User: The target is a bacterial nucleotidyltransferase domain-containing protein, possibly just one domain of it.

Its sequence is: MMITQKQIEEIIDRISSHFKPSKIILFGSYGEGVPTPDSDLDLLVVVKDSDQPRYKRAREIRKLLWGIIDIPKDILVYTQEEIGEWKGVKEAFITSVLEKGKIVYEN

The starting nanobody is: QLQLVESGGGLVQAGGSMRLSCAASGFFIILSMGWHRQAPGKQRELVAKIRFGRTEYDDSVKGRFTISRDNTKNTVYLQMNSLKVEDTAVYYCAAEDLSVFGDELYWGQGTQVTVSS

The two are predicted to dock like this:
């Protein structure tokens, strides 16, 4: 099923209210404007800093989104410093996300 | 298919108030909605924008105008208070849709706001 306007709005509201990120970016087929009913929801959340490894950050967001949608999700949570480490690396996955994704929240 | 319909414009005295509305239909996922204005002889410029609950205002209207969105519809409002003659312009509703390639905006037909002294 395709994500709805109400669902994406609730997702962004929960993440922004709880984590206060600098950015939330849709990537993958949703971020490129060509989603299908089988598309995953792919989110990059950029936070100012964190004292936790990336997988724990992503796990916290998955818990926060429990019950909003019943589709597969790919959640990435990077700090601004971690984004900076890949700046200018043309072939890095994260660079592609930043270039092709759609910013849906920015603080 | 995609449609933005503005309403609420007209003539108002300086110091008065006016509320604009814009209803969106046919959009898949609206990333942002907002208002731009174009005064005679000037370029169209951003007035206010709402993007997933976040608001942005031009400095010239901050504290006087409020953008809001109906949480049950794809409708955005611009409440304009303490209106000045320099607020006279055609006001355009604009929306950014997820399904649009690139960052293109969809535009309404515009509604005239005239502030008399």
């Amino acid at each position: 099923m395709m994500i709805t306007q109400k669902q994406i709005e609730e997702i962004i509201d929960r993440i922004s209210s709880h984590f206060k990120p600098s950015k939330i970016i849709l990537f993958g087929s949703y971020g490129e404007g060509v989603p299908t009913p089988d598309s995953d929801l792919d989110l990059l959340v950029v936070v100012k800093d964190s004292d936790q490894p990336r997988y724990k950050r992503a796990r916290e967001i998955r818990k926060l989104l429990w019950g909003i949608i019943d589709i597969p999700k790919d959640i990435l949570v990077y700090t601004q410093e971690e984004i900076g480490e890949w700046k200018g690396v043309k072939e890095a996955f994260i660079t592609s996300v930043l270039e092709k994704g759609k910013i849906v929240y920015e603080n | 298919q995609l449609q933005l319909v503005e309403s609420g414009g007209g003539l108002v005295q300086a110091g008065g108030s006016m509320r604009l509305s814009c209803a969106a239909s046919g959009f898949f996922i609206i990333l942002s909605m907002g208002w731009h204005r174009q005064a005679p002889g000037k370029q169209r410029e951003l007035v206010a924008k709402i993007r997933f609950g976040r608001t942005e205002y031009d400095d010239s209207v901050k504290g006087r105008f409020t953008i809001s969105r109906d949480n049950t519809k794809n409708t955005v409002y611009l409440q304009m208070n303490s209106l000045k003659v320099e607020d006279t312009a055609v006001y355009y509703c604009a929306a950014e849709d997820l399904s649009v390639f690139g960052d293109e905006l969809y535009w309404g037909q515009g509604t005239q706001v005239t502030v008399s002294s």

Where does the nanobody sit?

Reply: The site spans the target's N-terminal stretch from Met2 to Ile12, a patch around Leu26, Tyr30 and Pro35, and a strand from Lys102 to Glu106. The binder's CDR1 lies against the N-terminal stretch, CDR2 reaches both the helix in that stretch and the strand, and CDR3 covers Leu26, Tyr30 and Lys102. Numbering is sequential along each chain and follows no antibody scheme. Every structure and binding outcome here is computed, not measured.

User: What does F28N/I30G do?

Reply: The binder's Phe28 rests on the target's Met2 and Pro35, and Ile30 has a backbone hydrogen bond to the target's Gln5. This mutant is expected to be a much weaker binder than the starting design, which remains the parent, meaning the best design so far. No reliable pose emerges. Lost aromatic packing or a looser loop could be responsible.

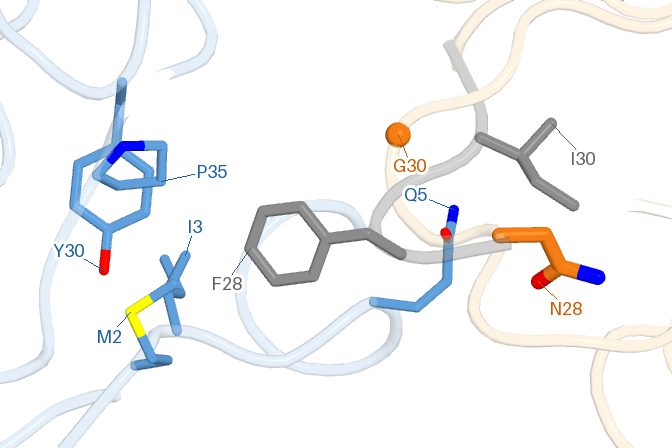
F28N/I30G is laid onto the parent's pose near Met2, Gln5 and Pro35, with old side chains gray, new ones orange and target residues blue. The close-ups each come from a single predicted structure, whose polar contacts are dashed; the text counts only contacts that most of the models share.

User: And I30L/R54H?

Reply: Ile30 has that bond to Gln5, while Arg54 lies against the target's Tyr105 and hydrogen-bonds to it and to Asn107. The pair is expected to give a weaker binder. Its placement is uncertain. Histidine may lack arginine's reach, but the two edits cannot be separated.

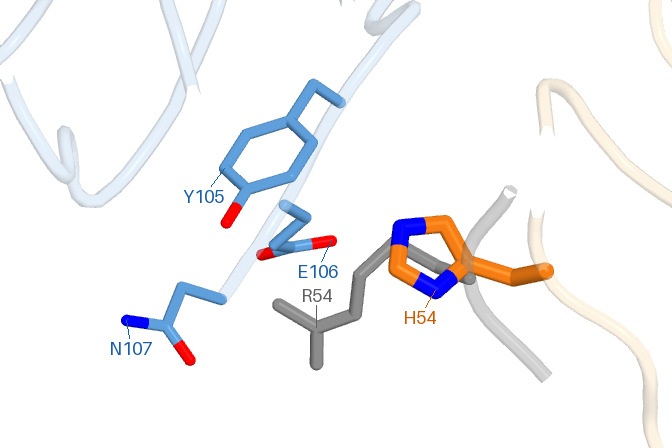
R54H is shown beside the target's Tyr105, Glu106 and Asn107.

User: What about R51E?

Reply: Arg51 hydrogen-bonds to the backbone of the target's Ile103. With glutamate there, a weaker binder is expected. There is no dependable pose, but glutamate cannot donate a hydrogen bond to a backbone carbonyl as arginine can, which may explain the loss.

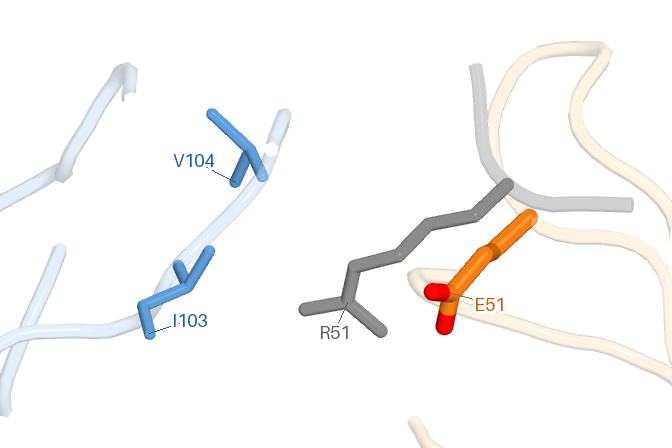
R51E appears with the target's Ile103 and Val104.

User: How does L31Y fare?

Reply: Leu31 only grazes the target's Lys102 and Val104. The mutant is expected to be a far weaker binder. Its contacts are unresolved, though the position may have too little room for a tyrosine ring.

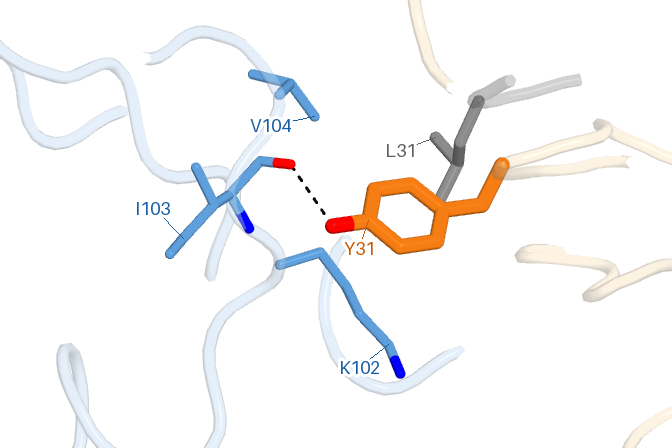
L31Y is shown near the target's Lys102, Ile103 and Val104.

User: What happens with F52Y?

Reply: Phe52 nestles among the target's Ile8, Glu9, Ile12 and Val104. This mutant is expected to be a stronger binder and becomes the parent. Tyr52 hydrogen-bonds to the target's Gln5 and Glu9, lies against Glu9, Ile12, Val104 and Tyr105, and pairs its backbone with that of Glu106. Tyrosine probably suits this partly polar surface because its ring covers the hydrophobic residues while its hydroxyl finds partners on the helix. CDR1 also gains packing, although Arg54 stops resting on Tyr105 and the binder's Arg69 loses a salt bridge to Glu9.

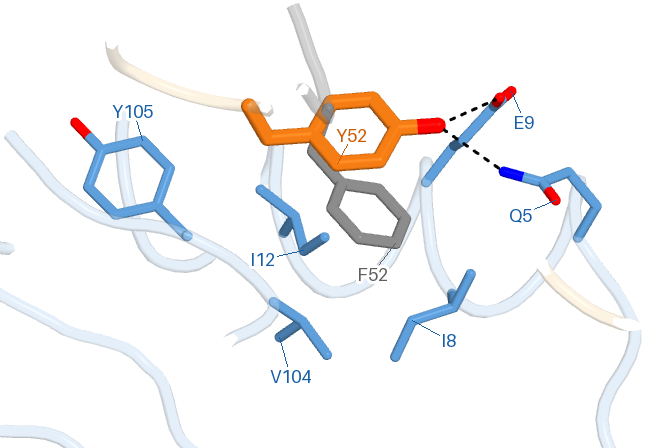
F52Y is shown among the target's Gln5, Glu9, Ile12 and Val104.

User: What does L31I/Y52W do to that parent?

Reply: Leu31 now sits against the target's Lys102 and Val104, and Tyr52 links helix and strand. The result is expected to be a much weaker binder. No trustworthy pose is available. Tryptophan is bulkier and lacks the hydroxyl, and isoleucine branches closer to the backbone, so either could spoil the fit.

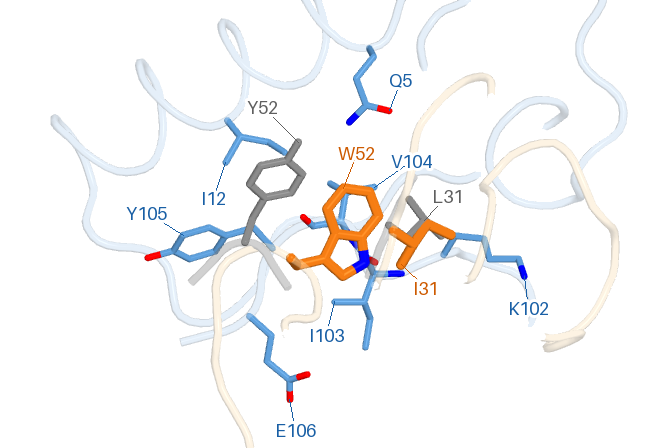
L31I/Y52W is overlaid on the parent's pose by the target's Gln5, Ile12, Lys102 and Val104.

User: And Y52R?

Reply: Tyr52 hydrogen-bonds to the target's Gln5 and Glu9 and covers Ile12 and Val104. Arginine is expected to make a weaker binder. It keeps contact with Ile12, Tyr105 and Glu106, bonds to Glu9's backbone and forms a salt bridge with the target's Asp13, but leaves Gln5 and Val104. The new charge pair apparently does not make up for the ring's fit.

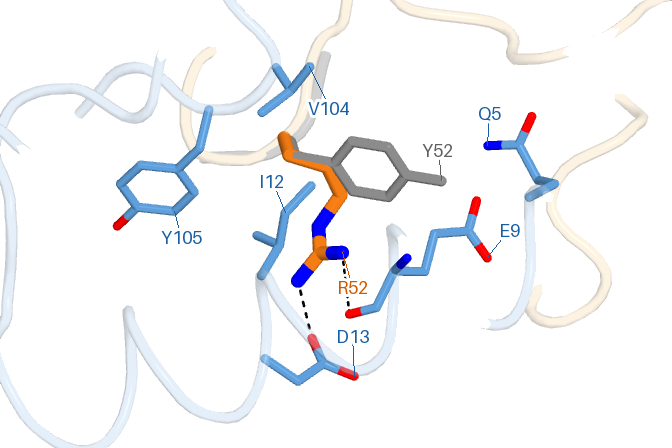
Y52R appears with the target's Glu9, Ile12, Asp13 and Tyr105.

User: What about G53S?

Reply: Gly53 brushes the target's Tyr105, Glu106 and Asn107. A much weaker binder is expected here. Ser53 only skims Tyr105, and neighboring Tyr52 loses its Gln5 and Glu9 hydrogen bonds and its Val104 packing, bonding to Asp13's backbone instead. Arg69 regains its salt bridge. A side chain at position 53 seems to shift how Tyr52 sits.

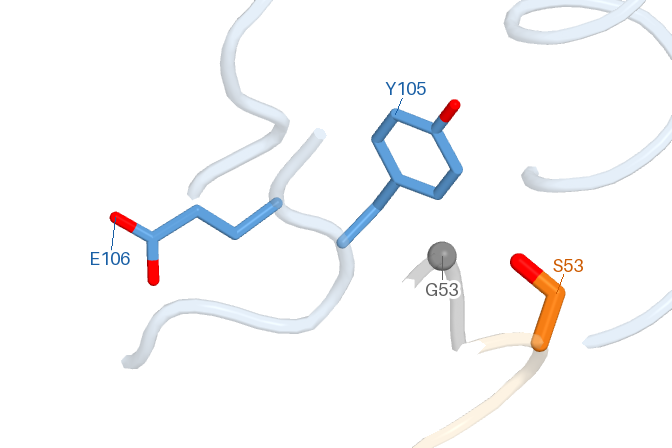
G53S is shown next to the target's Tyr105 and Glu106.

User: How does I30D/R54H compare?

Reply: In this parent, Ile30's backbone bonds to the target's Gln5, and Arg54 forms a salt bridge with the target's Glu106. The mutant is expected to be a far weaker binder. It cannot be placed reliably. Aspartate near the target's Glu9 may be unfavorable, and histidine would probably weaken the salt bridge, but neither effect is isolated.

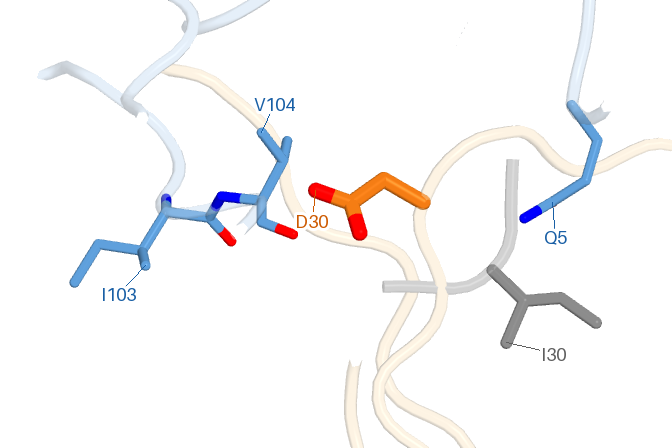
I30D is laid onto the parent's pose with the target's Gln5, Ile103 and Val104.

User: What does G53D give?

Reply: Gly53 has only light contact with the end of the target's strand. This one is expected to be a weaker binder. Asp53 hardly reaches Tyr105, while Tyr52 trades its hydrogen bonds to Gln5 and Glu9 for one to Asp13. As with serine, the cost seems to come through the neighbor.

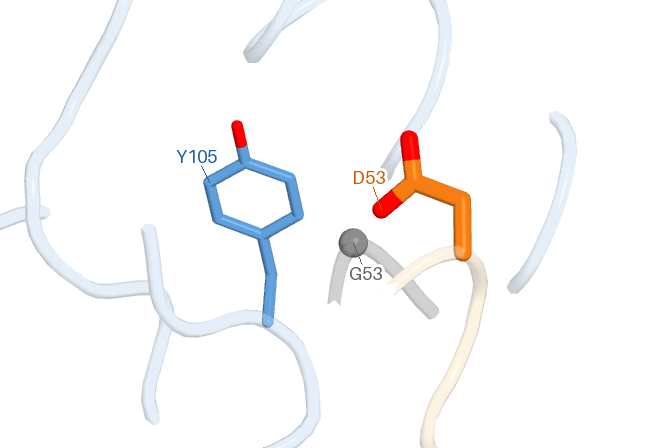
G53D is shown by the target's Tyr105, with the parent laid onto the new pose.

User: And F28S/Y52F?

Reply: Phe28 now contacts the target's Met2, Tyr30 and Pro35, and Tyr52 bonds to Gln5 and Glu9. Together the edits are expected to yield a much weaker binder. The pose is unresolved. Y52F undoes the earlier gain, and serine probably adds to the loss by removing a packing ring.

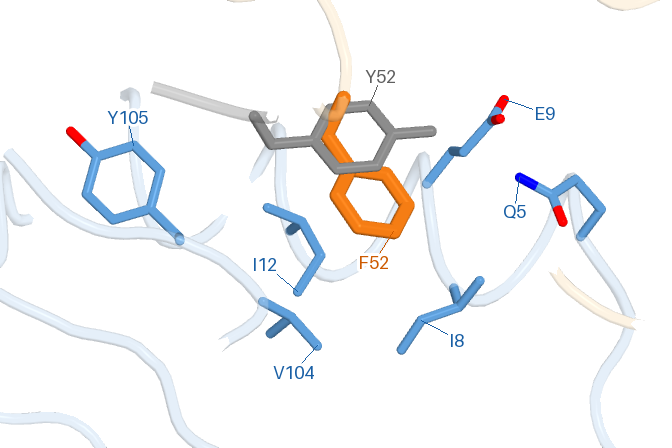
Y52F appears among the target's Gln5, Ile8, Glu9 and Ile12.

User: What about L31N?

Reply: Leu31 leans on the target's Lys102 and Val104. The asparagine mutant is expected to be a much weaker binder. No firm pose shows why, but asparagine is close to leucine in size, so its polarity may be a poor match for valine and the carbon chain of lysine.

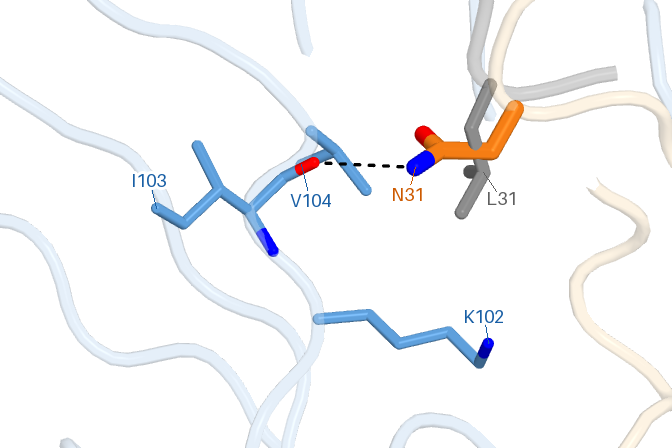
L31N is shown against the target's Lys102, Ile103 and Val104.

User: What happens with F28D?

Reply: Phe28 covers the target's Met2, Tyr30 and Pro35. Expect a far weaker binder from this edit. The new contacts are unknown, but here position 28 changes alone, suggesting that a small charged group cannot replace a ring on this hydrophobic patch.

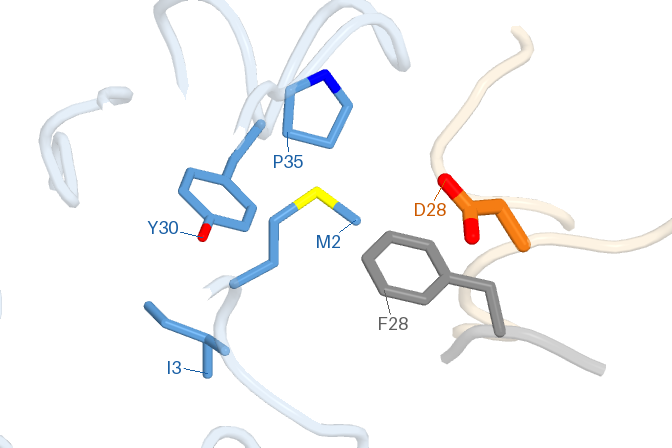
F28D appears beside the target's Met2, Ile3, Tyr30 and Pro35.

User: How does G53R do?

Reply: Gly53 lies at the edge of the target's Tyr105, Glu106 and Asn107. The mutant is expected to be a weaker binder. Arg53 gains a salt bridge to the target's Asp13, but Tyr52 also turns to Asp13, losing its Gln5 and Glu9 hydrogen bonds and its Val104 packing. Serine, aspartate and arginine all disturb Tyr52, so glycine probably permits the loop shape it needs. The contacts do not clearly explain why serine costs most.

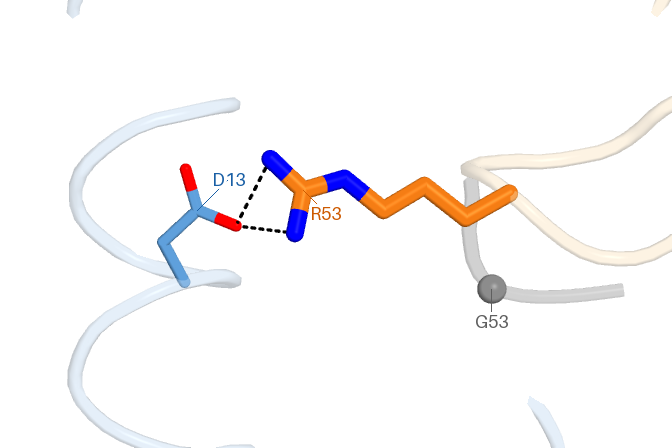
G53R is shown with the target's Asp13, the parent being laid onto the new pose.

User: And I30R?

Reply: Ile30 meets the target's Gln5 through a backbone hydrogen bond. With arginine, the design is expected to be a much weaker binder. It has no reliable pose, and a backbone contact does not explain such sensitivity to the side chain. Isoleucine may help hold CDR1 in shape.

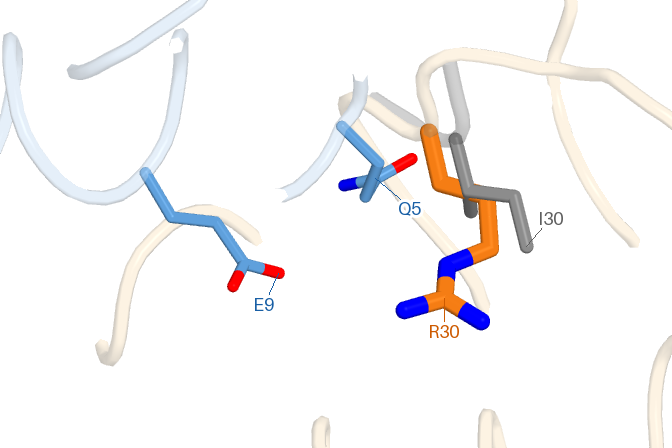
I30R is overlaid on the parent's pose near the target's Gln5 and Glu9.

User: What does L98W/F101Y do in CDR3?

Reply: Leu98 fits against the target's Leu26, Tyr30 and Lys102, and Phe101 against its Glu32 and Val34. A far weaker binder is expected from this pair. Where it would sit is unclear. Both side chains grow, so crowding is plausible, though neither edit can be singled out.

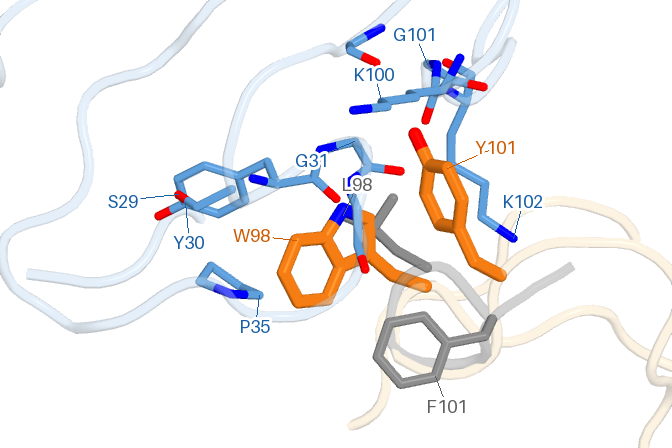
L98W/F101Y is laid onto the parent's pose by the target's Leu26, Tyr30, Glu32 and Lys102.

User: What about F28K/G53K?

Reply: Phe28 lies on the target's Met2, Tyr30 and Pro35, while Gly53 skims the end of the strand. This mutant is expected to be a much weaker binder. Its pose is uncertain, but it removes both a ring and a glycine that single edits suggest are useful.

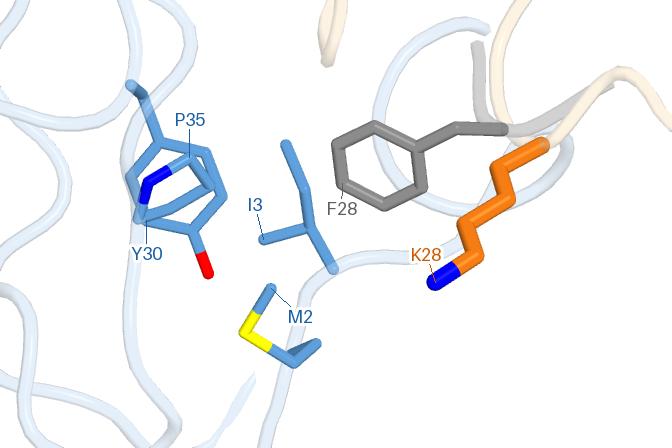
F28K is shown near the target's Met2, Tyr30 and Pro35.

User: And S99K?

Reply: Ser99 makes only glancing contact with the target's Gly33. The lysine mutant is expected to be a stronger binder, so S99K joins F52Y in the parent. Lys99 rests on the target's Pro35. No salt bridge appears, so the gain probably comes from its long carbon chain reaching a surface that serine cannot.

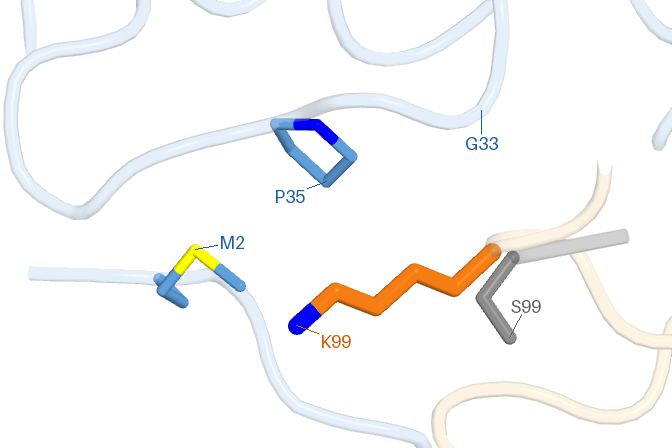
S99K appears with the target's Met2, Gly33 and Pro35.

User: How does F28Y/R54G fare?

Reply: Phe28 touches the target's Met2, Tyr30 and Pro35. Arg54 holds the target's Glu106 through packing, a salt bridge and a backbone hydrogen bond. The mutant is expected to be a stronger binder, and both edits are kept.

Tyr28 stays on Met2 and hydrogen-bonds to the backbone of the target's Ile3, leaving Tyr30 and Pro35, while Gly54 scarcely meets Glu106. Arg51 gains packing on Ile103, and Lys99 on Met2. The binder loses Ile30's bond to Gln5, Tyr52's contact with Val104 and Asn71's with Glu9. The new hydroxyl or a more flexible CDR2 could be responsible, and neither edit can be credited alone.

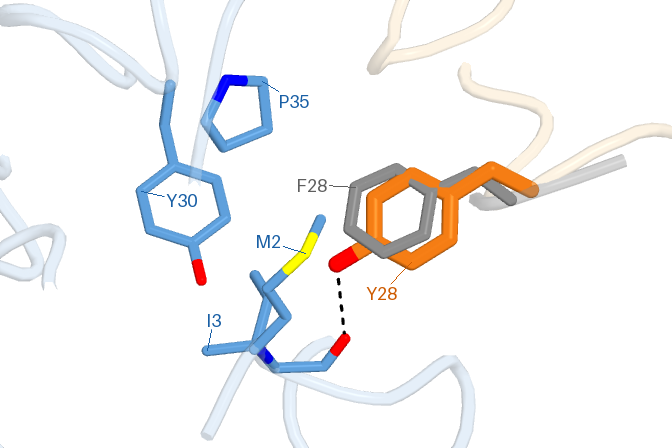
F28Y is shown beside the target's Met2, Ile3, Tyr30 and Pro35.

User: Which design is best overall?

Reply: The one carrying F28Y/F52Y/R54G/S99K. It is expected to be a much stronger binder than the start, and its interface is predicted with confidence.

Its sequence is: QLQLVESGGGLVQAGGSMRLSCAASGFYIILSMGWHRQAPGKQRELVAKIRYGGTEYDDSVKGRFTISRDNTKNTVYLQMNSLKVEDTAVYYCAAEDLKVFGDELYWGQGTQVTVSS

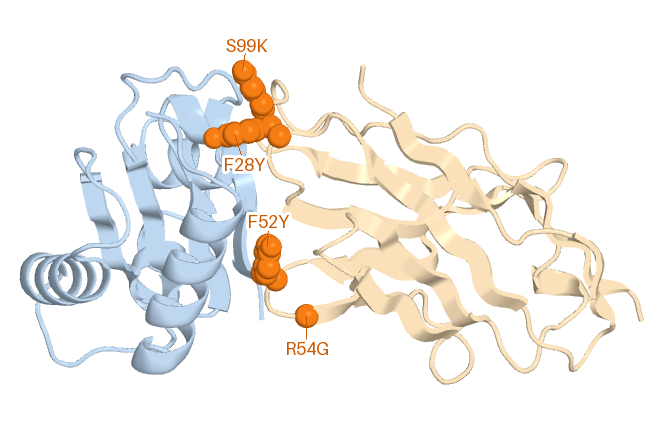
The whole final complex shows the target in pale blue and the binder in pale orange, with side chains that differ from the start as orange spheres.

User: What does this target want from a binder?

Reply: In CDR2, the predictions favor tyrosine at 52, with its ring against the target's Ile12 and Tyr105 and its hydroxyl toward Gln5 and Glu9. They favor glycine beside it at 53, and arginine at 51 to meet the target's Ile103 backbone and Glu106. Arg54 is dispensable, at least alongside F28Y.

In CDR1, they favor an aromatic ring at 28 over the target's Met2, isoleucine at 30, and leucine at 31 against the target's Lys102 and Val104. The binder's Ile29, never varied, lies along the target's Ile3, Thr4, Gln5 and Ile8.

In CDR3, the favored design keeps Leu98 on the target's Leu26 and Tyr30, extends Lys99 to Met2 and Pro35, and holds Lys102 through backbone hydrogen bonds from the binder's Val100 and Gly102.

The predictions argue against small polar or charged residues at 28, arginine at 30, bulky or polar replacements at 31, an acid at 51, side chains at 53, and enlarging 98 and 101 together. They also disfavor gaining contacts with the target's Asp13 at the price of Tyr52's hydrogen bonds to Gln5 and Glu9.